The binder covers a mostly helical surface on an ABC transporter from Coriobacteriaceae, where hydrophobic side chains lie among charged and polar ones. The sequence used may be a single domain of that protein.

Target: MRELSIFIDESGSDDLRERYYLVAFVFHEQDIPIAEGIEKYERAVAESGLPLLPFHASPLMNGKDQFKDLGISERKRLFSLFRVMFRHLPISYKVFVFKTHRYRTLKQIADAMRREIIDFIFDNLSWFQQFDAVKIYYDGGQGSVSSALHKAIDYALAKNAVIYKPTTSSDYYLAQAADYVCTIEFTSLKYQANKQTNTDQKFFGGSTAFKKGLLKEVRKKAVPN

Starting design, a 94-residue minibinder: SLLVALLREFYYDVVVRSPQARSSARRVAREARRYLNPEDQRYFRNLMDRLRVLYPLSEGGDPRVRDELLQTLYAIAKLLLEKIREKEEEERRQ

Here is the predicted structure of the unmutated complex.
């Protein structure tokens, strides 16, 4: 029995005033183990004298929430350690990008997302059909968007797509990988528009350094368009 | 290929239950003839006939009927995509 897990995260909200809305799908075939890579990451964090905190890219970079007591050097180290673990994760990803000024309502974004997801599934149909089950992990933050997403996946795959909350250590890390990818792809849009922040530049450098370094590295895992 | 574009639109129309699903089906069937020998045409027609029966029944929300509909749709897509690939490979060798 082959089982596919899809971990979903979004950047932005149901607020149409934001410039972009991104949804990231991280794909993991559930039988491929990730425990060793996770253990190496946890050990590296401990050996660095750093707290093991759930990874959240934007709060980490900005020193917010659980990261508020860490200096920039500590936060850069945590980011770097997660980056190393991510590089070795046996996953792929797809990001859907929606320019919010093209839509007047949240329903229009949801409909566009449904179309894009169904087209993506069709374009990769033989790959999706090799799995006997598909499990969806999404922390359901935006009701109308979450509903559209679930319907698109459930109908297109002919498999009951159940939205799960992460319950295992592996689930939490794969959900964190979705946050990581979504944030980096959103950051790439900021760099393209010359809207990168001082914080972005502290972590990733100038546009060329970001594009040739971190973005290129992450995009090795992107599903071809 | 034109058939891939028509099939993509048909797949979408069936999945979202678009009122255009019937016309999309006809366009796919018409173009598919260029790719199917008589044996494959009989198999294709049987799948399309099955889809035609299942499609209205799926309105009731029975998950078993929906699954059969989508598996039938997948079987149609798989058949046509394989025949497109075979025809393109044959043309490349010439």
């Amino acid at each position: 029995m082959r089982e596919l897990s899809i971990f979903i995260d979004e950047s932005g909200s149901d607020d149409l005033r934001e410039r972009y809305y991104l949804v990231a799908f991280v794909f993991h075939e559930q039988d491929i183990p990730i425990a060793e890579g996770i253990e190496k990451y946890e050990r590296a964090v401990a050996e660095s004298g750093l707290p093991l905190l759930p990874f959240h890219a934007s709060p980490l970079m900005n020193g917010k929430d659980q990261f508020k007591d860490l200096g920039i050097s500590e936060r850069k180290r945590l980011f770097s350690l997660f980056r190393v673990m991510f590089r070795h994760l046996p996953i792929s990803y797809k990001v859907f990008v929606f320019k919010t000024h093209r839509y007047r309502t949240l329903k229009q974004i949801a409909d566009a997302m449904r179309r894009e997801i169904i087209d993506f599934i069709f374009d990769n149909l033989s790959w999706f059909q090799q799995f006997d089950a598909v499990k969806i992990y999404y922390d359901g933050g935006q009701g109308s968007v979450s509903s559209a997403l679930h319907k698109a996946i459930d109908y297109a795959l002919a498999k009951n797509a159940v939205i799960y909350k992460p319950t295992t250590s592996s689930d939490y890390y794969l959900a964190q990988a979705a946050d990581y990818v979504c944030t980096i792809e959103f950051t790439s849009l900021k760099y393209q528009a010359n809207k990168q922040t001082n914080t972005d530049q502290k972590f990733f450098g100038g546009s060329t350094a970001f594009k040739k370094g971190l973005l290129k590295e992450v995009r090795k895992k992107a599903v071809p368009n | 290929s034109l058939l891939v574009a028509l099939l993509r639109e048909f797949y979408y129309d069936v999945v979202v239950r678009s009122p255009q699903a019937r016309s999309s089906a006809r366009r796919v069937a018409r173009e598919a003839r260029r790719y199917l020998n008589p044996e494959d045409q009989r198999y294709f027609r049987n799948l399309m006939d099955r889809l035609r029966v299942l499609y209205p029944l799926s309105e009731g929300g029975d998950p078993r009927v929906r699954d059969e509909l989508l598996q039938t749709l997948y079987a149609i897509a798989k058949l046509l995509l394989e025949k497109i690939r075979e025809k393109e490979e044959e043309e490349r060798r010439q």

Binder helix 1 lies along target R114 to L125, and helix 4 reaches Q129 and the stretch from D154 to A158. Residues cited with numbers above 100 are the target's, and the rest are the binder's. All structures and binding outcomes here are computed predictions, not measurements. Each variant is compared with the template, the best design so far.

## Variant 1: N46A+Q71I

Binder N46, in helix 3, has no stable target contact, and Q71, in helix 4, grazes target Q129 and A158. The variant looks like a worse binder than the template in the prediction. Neither new residue engages the target, and the small loss of contact does not clearly explain the result.

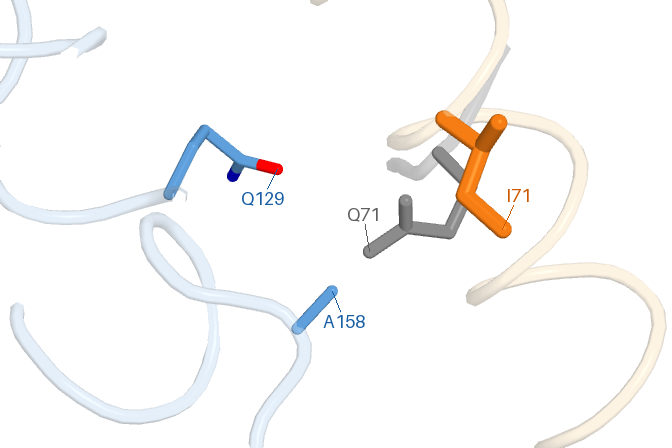
Q71I beside Q129 and A158, with the old side chain gray, the new one orange and target residues blue. Throughout, dashed lines are the polar contacts of just the one model drawn; the text follows the consensus of the predictions, so the two can differ.

## Variant 2: R8Y+Q71A

Binder R8 lies against target D119 and F122 and forms a salt bridge with D123, while Q71 is peripheral. The predicted verdict is greatly reduced binding. The binder cannot be placed reliably. Losing a positive charge beside these aspartates is a plausible cause, though Q71A may contribute.

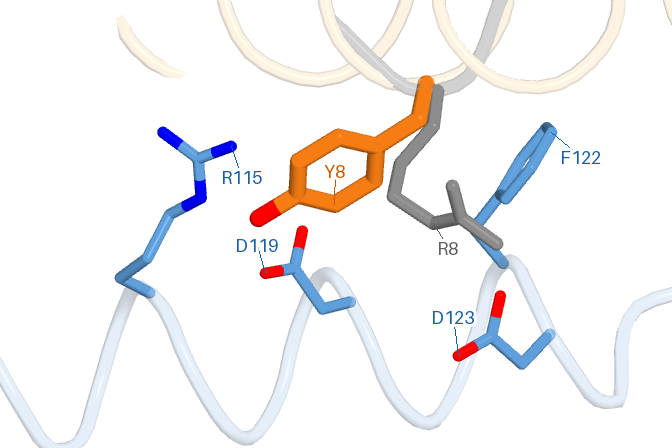
R8Y near target R115, D119, F122 and D123, with the variant overlaid on the template's pose.

## Variant 3: P63E+V65A

P63 and V65 sit in helix 4, neither in steady contact with the target. The binder bearing these substitutions is predicted to outperform the template, and it becomes the new template. The new residues also stay off the target, and binder R66 stops packing against Y155. The contacts do not explain the gain, which might come from the helix itself, since alanine is a better helix former than valine.

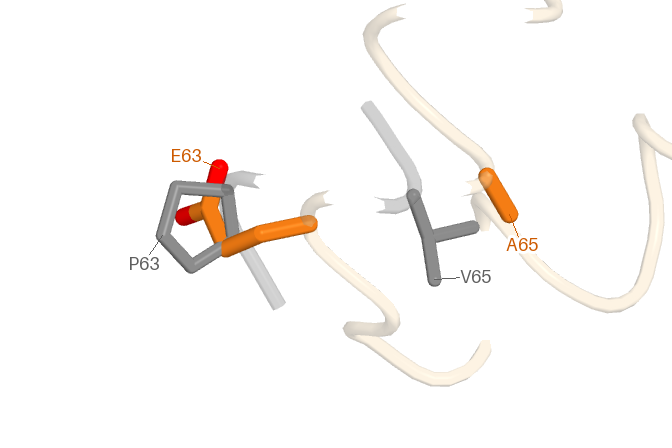
P63E+V65A, with no target residue near enough to draw.

## Variant 4: E9R+Y11F

Binder E9 forms a salt bridge with target R115. Y11 rests on I118, F122 and L125 and hydrogen-bonds to the A156 backbone. This variant looks like a weaker binder in the model. R9 puts a positive charge beside R115, and F11 keeps the packing but lacks the hydrogen-bonding hydroxyl. Either could hurt, even though binder Y74 gains hydrogen bonds to the A156 and L157 backbone.

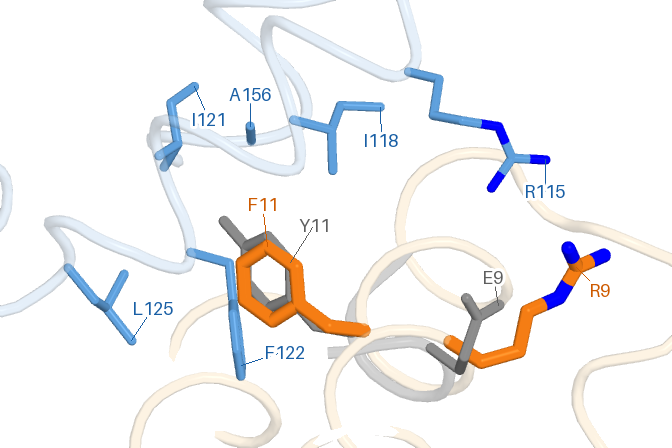
E9R+Y11F with target R115, I118, I121, F122, L125 and A156.

## Variant 5: R66Y+Y74N

In helix 4, R66 forms a salt bridge with target D154, and Y74 leans on L125 and Q129. The computed verdict is sharply reduced binding. Y66 trades the salt bridge for packing against Y155, N74 only brushes L125, Q129 and A156, and binder V15 loses A156. Giving up a charge pair and hydrophobic cover together is probably costly.

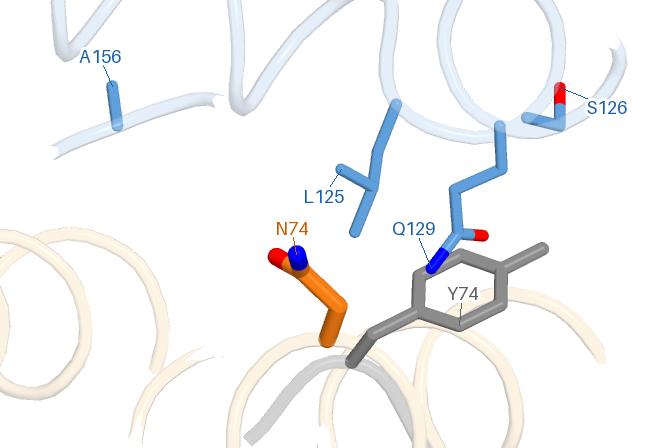
Y74N with target L125, S126, Q129 and A156.

## Variant 6: D67R+K78M

Also in helix 4, D67 grazes target A158, and K78 makes no lasting contact. The binder bearing this pair is predicted to underperform the template. M78 reaches L125 and S126, but R67 stays off the target and R66 exchanges its D154 salt bridge for contact with Y155. The added arginine may unsettle its neighbor.

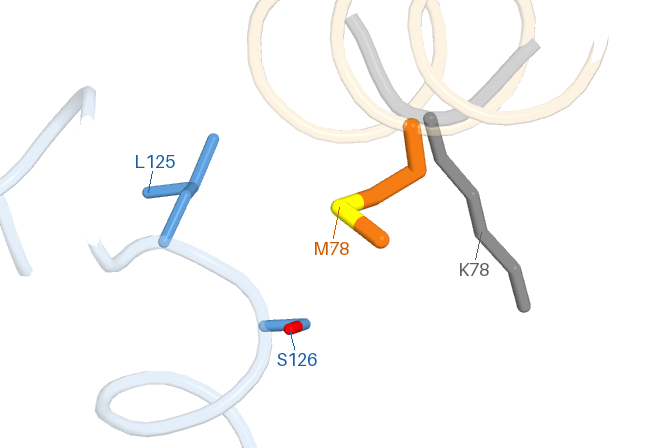
K78M with target L125 and S126.

## Variant 7: R66Y+K78M

R66 pairs with target D154 in the template, while K78 is unengaged. The variant looks like a worse binder in the prediction. M78 settles against L125, S126 and Q129, but Y66 only skims Y155 and the binder shifts position. The methionine apparently does not make up for the lost salt bridge here.

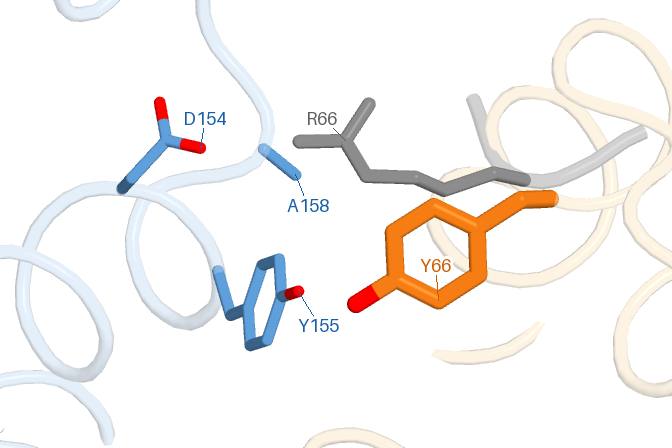
R66Y with target D154, Y155 and A158.

## Variant 8: Y11L+Y74F

Both binder tyrosines touch target L125, with Y11 also meeting I118, F122 and the A156 backbone, and Y74 meeting Q129. The predicted verdict is much weaker binding. No dependable pose emerges. Leucine may fill the hydrophobic patch less well than a ring, but both hydroxyls are also gone, so the cause is uncertain.

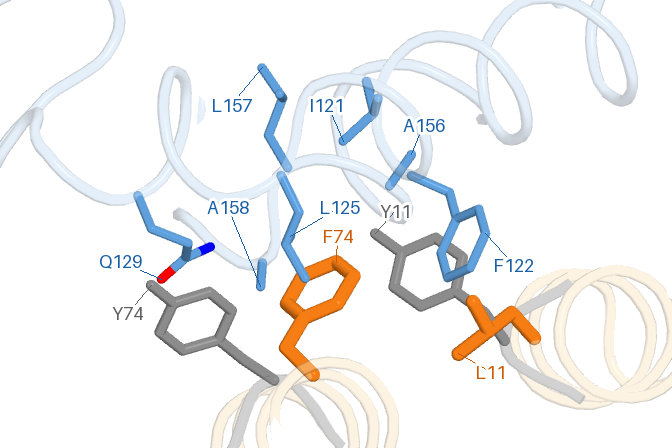
Y11L+Y74F with target I121, F122, L125, Q129, A156, L157 and A158.

## Variant 9: V4R+K78M

V4, early in helix 1, lightly touches target F122, and K78 has no steady partner. The binder bearing these substitutions is expected to perform like the template, which is kept. R4 remains marginal, M78 contacts L125 and S126, and Y74 gains hydrogen bonds to the A156 and L157 backbone. Extra contacts alone evidently do not ensure a better prediction.

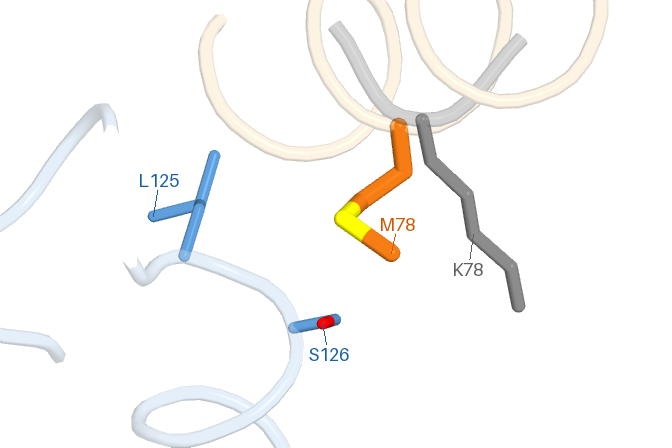
K78M beside target L125 and S126.

## Variant 10: E59R+Y74N

E59, in helix 3, holds no contact with the target, whereas Y74 covers L125 and Q129. This variant looks like a poorer binder in the model. R59 is also unengaged, N74 just grazes L125, Q129 and A156, and R66 gains contact with Y155. Thinner cover over L125 is a likely cause, though the charge reversal could matter too.

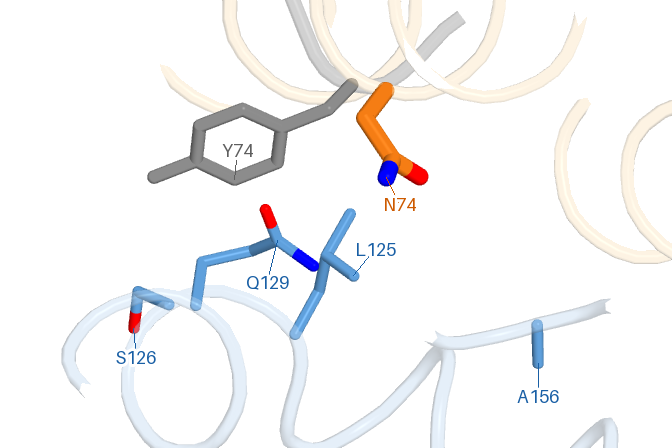
Y74N beside target L125, S126, Q129 and A156.

## Variant 11: E9P+Y12M

In helix 1, E9 pairs with target R115, and Y12 lies across R115 and I118. The computed verdict is greatly reduced binding. The model finds no convincing placement. Proline removes the charge and may distort the helix, while methionine gives up a flat ring against the arginine, so either could be responsible.

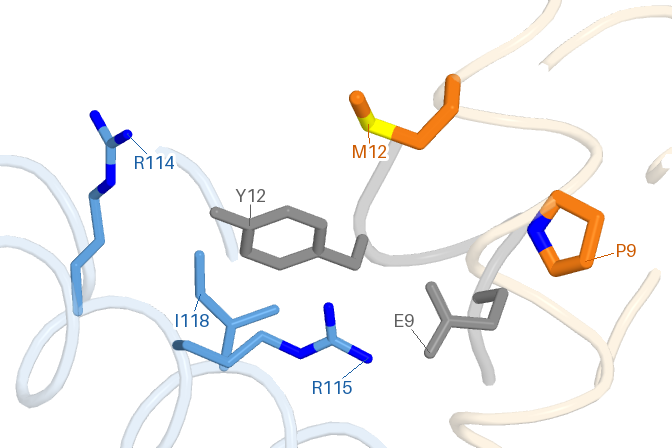
E9P+Y12M near target R114, R115 and I118, with the variant overlaid on the template's pose.

## Variant 12: R8K+V16Y

R8 contacts target D119, F122 and D123, and V16 rests against R114. The binder bearing this pair is predicted to fall far short of the template. Its position on the target is uncertain. Lysine keeps the charge, so arginine's reach and flat guanidinium group may matter, or tyrosine may be too bulky beside R114.

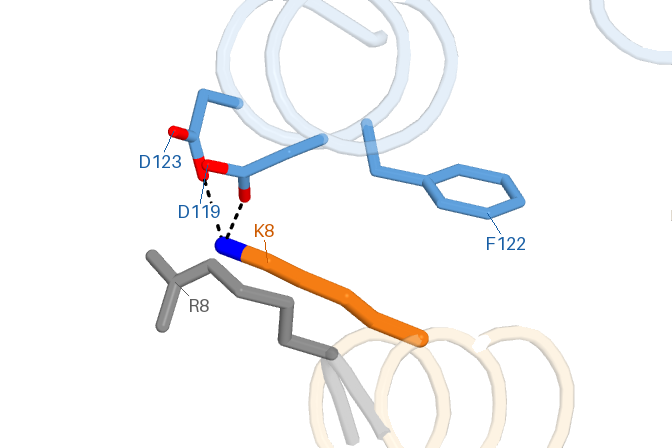
R8K with target D119, F122 and D123.

## Variant 13: L7M+A77G

L7, in helix 1, sits against target F122, and A77, in helix 4, brushes F122 and L125. The variant looks like a much worse binder in the prediction. M7 keeps F122, but G77 only grazes L125. Elsewhere Y11 loses L125, V15 loses A156, and R66 swaps D154 for Y155. These scattered changes suggest a looser fit, perhaps because glycine weakens the helix.

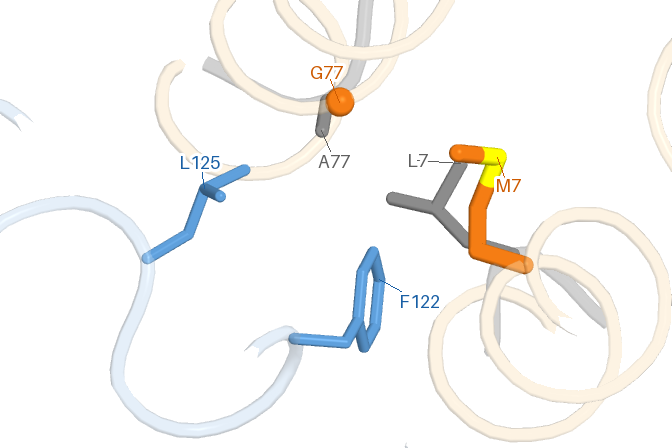
L7M+A77G with target F122 and L125.

## Variant 14: L7F+V16I

L7 and V16 lie toward opposite ends of helix 1, against target F122 and R114 respectively. The predicted verdict is far weaker binding. Both larger residues keep their partners, but Y11 loses L125. The extra bulk may ease the helix away from the surface, although so small a change in contacts hardly explains so large a drop.

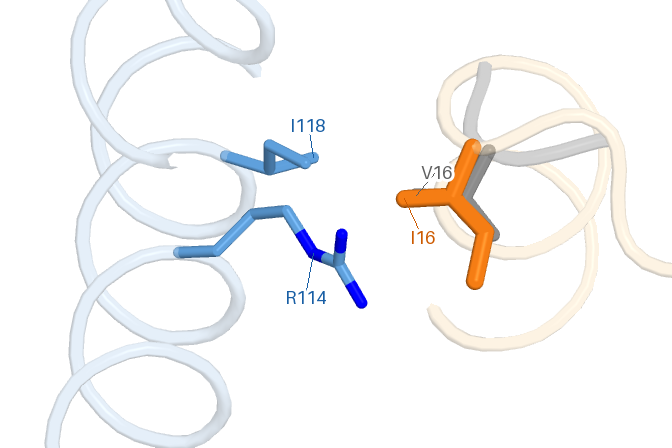
V16I with target R114 and I118.

## Variant 15: V15F+Y74F

Binder V15 nestles among target I118, Y155 and A156, and Y74 meets L125 and Q129. The binder bearing these substitutions is predicted to do much worse than the template. F74 keeps the tyrosine's partners. F15 spreads over R114, I118, K151, A152 and Y155, while Y11 loses L125 and V16 loses R114. The ring at 15 probably displaces its neighbors, though Y74F is not cleared, having also appeared in variant 8.

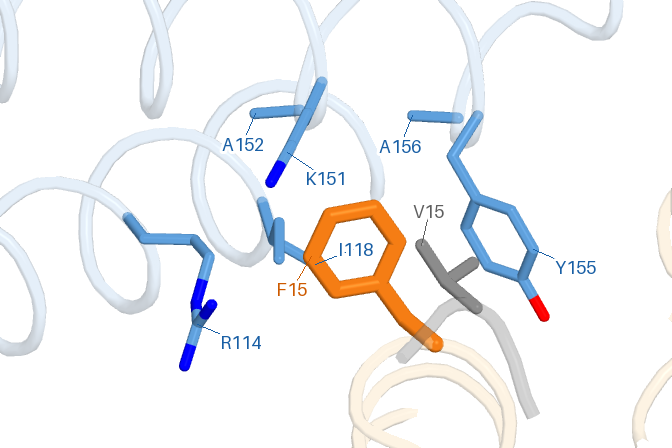
V15F with target R114, I118, K151, A152, Y155 and A156.

## Variant 16: Y74N+K78M

Y74 covers target L125 and Q129, and K78, one helical turn along, has no stable contact. The variant looks like a better binder in the model and becomes the template. N74 rests against Q129 while M78 covers L125, S126 and Q129, although V15 loses A156 and R66 loses its salt bridge. Neither substitution gave a gain with other partners, so they probably cooperate: methionine takes over hydrophobic L125, and the smaller, polar asparagine suits Q129.

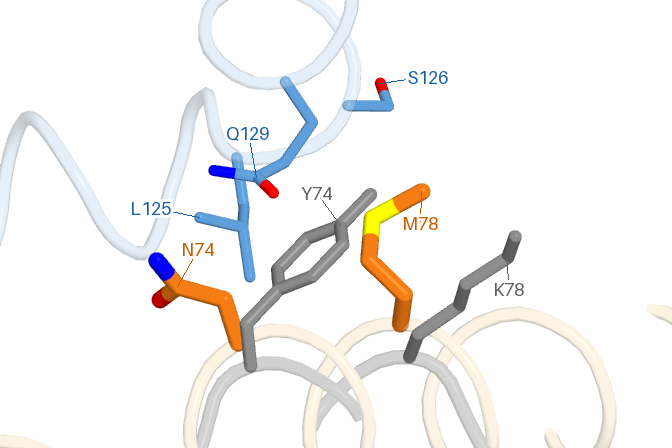
Y74N+K78M with target L125, S126 and Q129.

## Variant 17: S23A+R66Y

S23, in helix 2, is not engaged with the target, and R66 now only skims D154, Y155 and A158. The computed verdict is essentially unchanged binding, so the template stays. A23 remains unengaged, and Y66 brushes Y155. R66Y is probably tolerated here, unlike in variants 5 and 7, because there is no longer a salt bridge to lose.

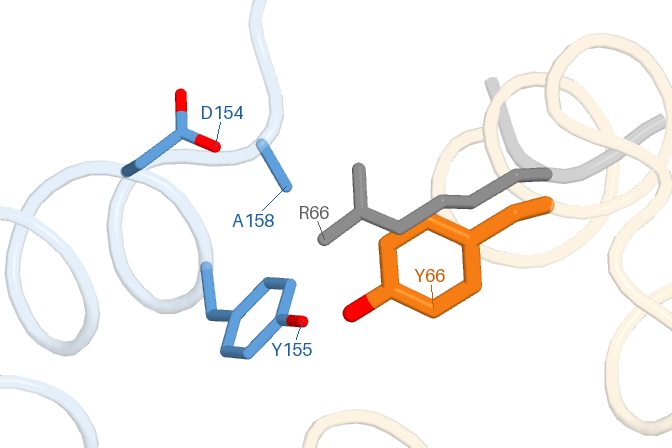
R66Y beside target D154, Y155 and A158.

## What the predictions favor

The best design is variant 16, which carries P63E+V65A+Y74N+K78M. It is predicted to bind far better than the starting design, with a confidently modelled interface.

Final design: SLLVALLREFYYDVVVRSPQARSSARRVAREARRYLNPEDQRYFRNLMDRLRVLYPLSEGGDERARDELLQTLNAIAMLLLEKIREKEEEERRQ

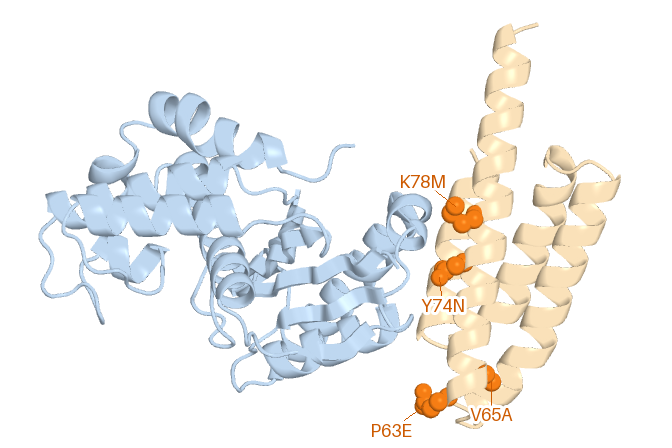
The final complex, with the target pale blue, the binder pale orange and side chains that differ from the start as orange spheres.

The predictions favor keeping the contact face of binder helix 1, though paired substitutions leave each position's share uncertain. Arginine at 8 suits target D119 and D123, and glutamate at 9 suits R115. Tyrosines at 11 and 12 cover the strip formed by R115, I118, F122 and L125. Aliphatic residues of modest size fit around them: L7 against F122, V15 against I118 and Y155, and V16 against R114.

On helix 4, the predictions favor a small polar residue at 74 together with methionine at 78, covering target L125, S126 and Q129, while binder L81 meets F122. With that pair in place, the salt bridge from R66 to D154 appears dispensable. The predictions argue against extra bulk at 7, 15 or 16, positive charge facing R115, proline or glycine within the contacting helices, and uncovering L125 without another side chain to take over.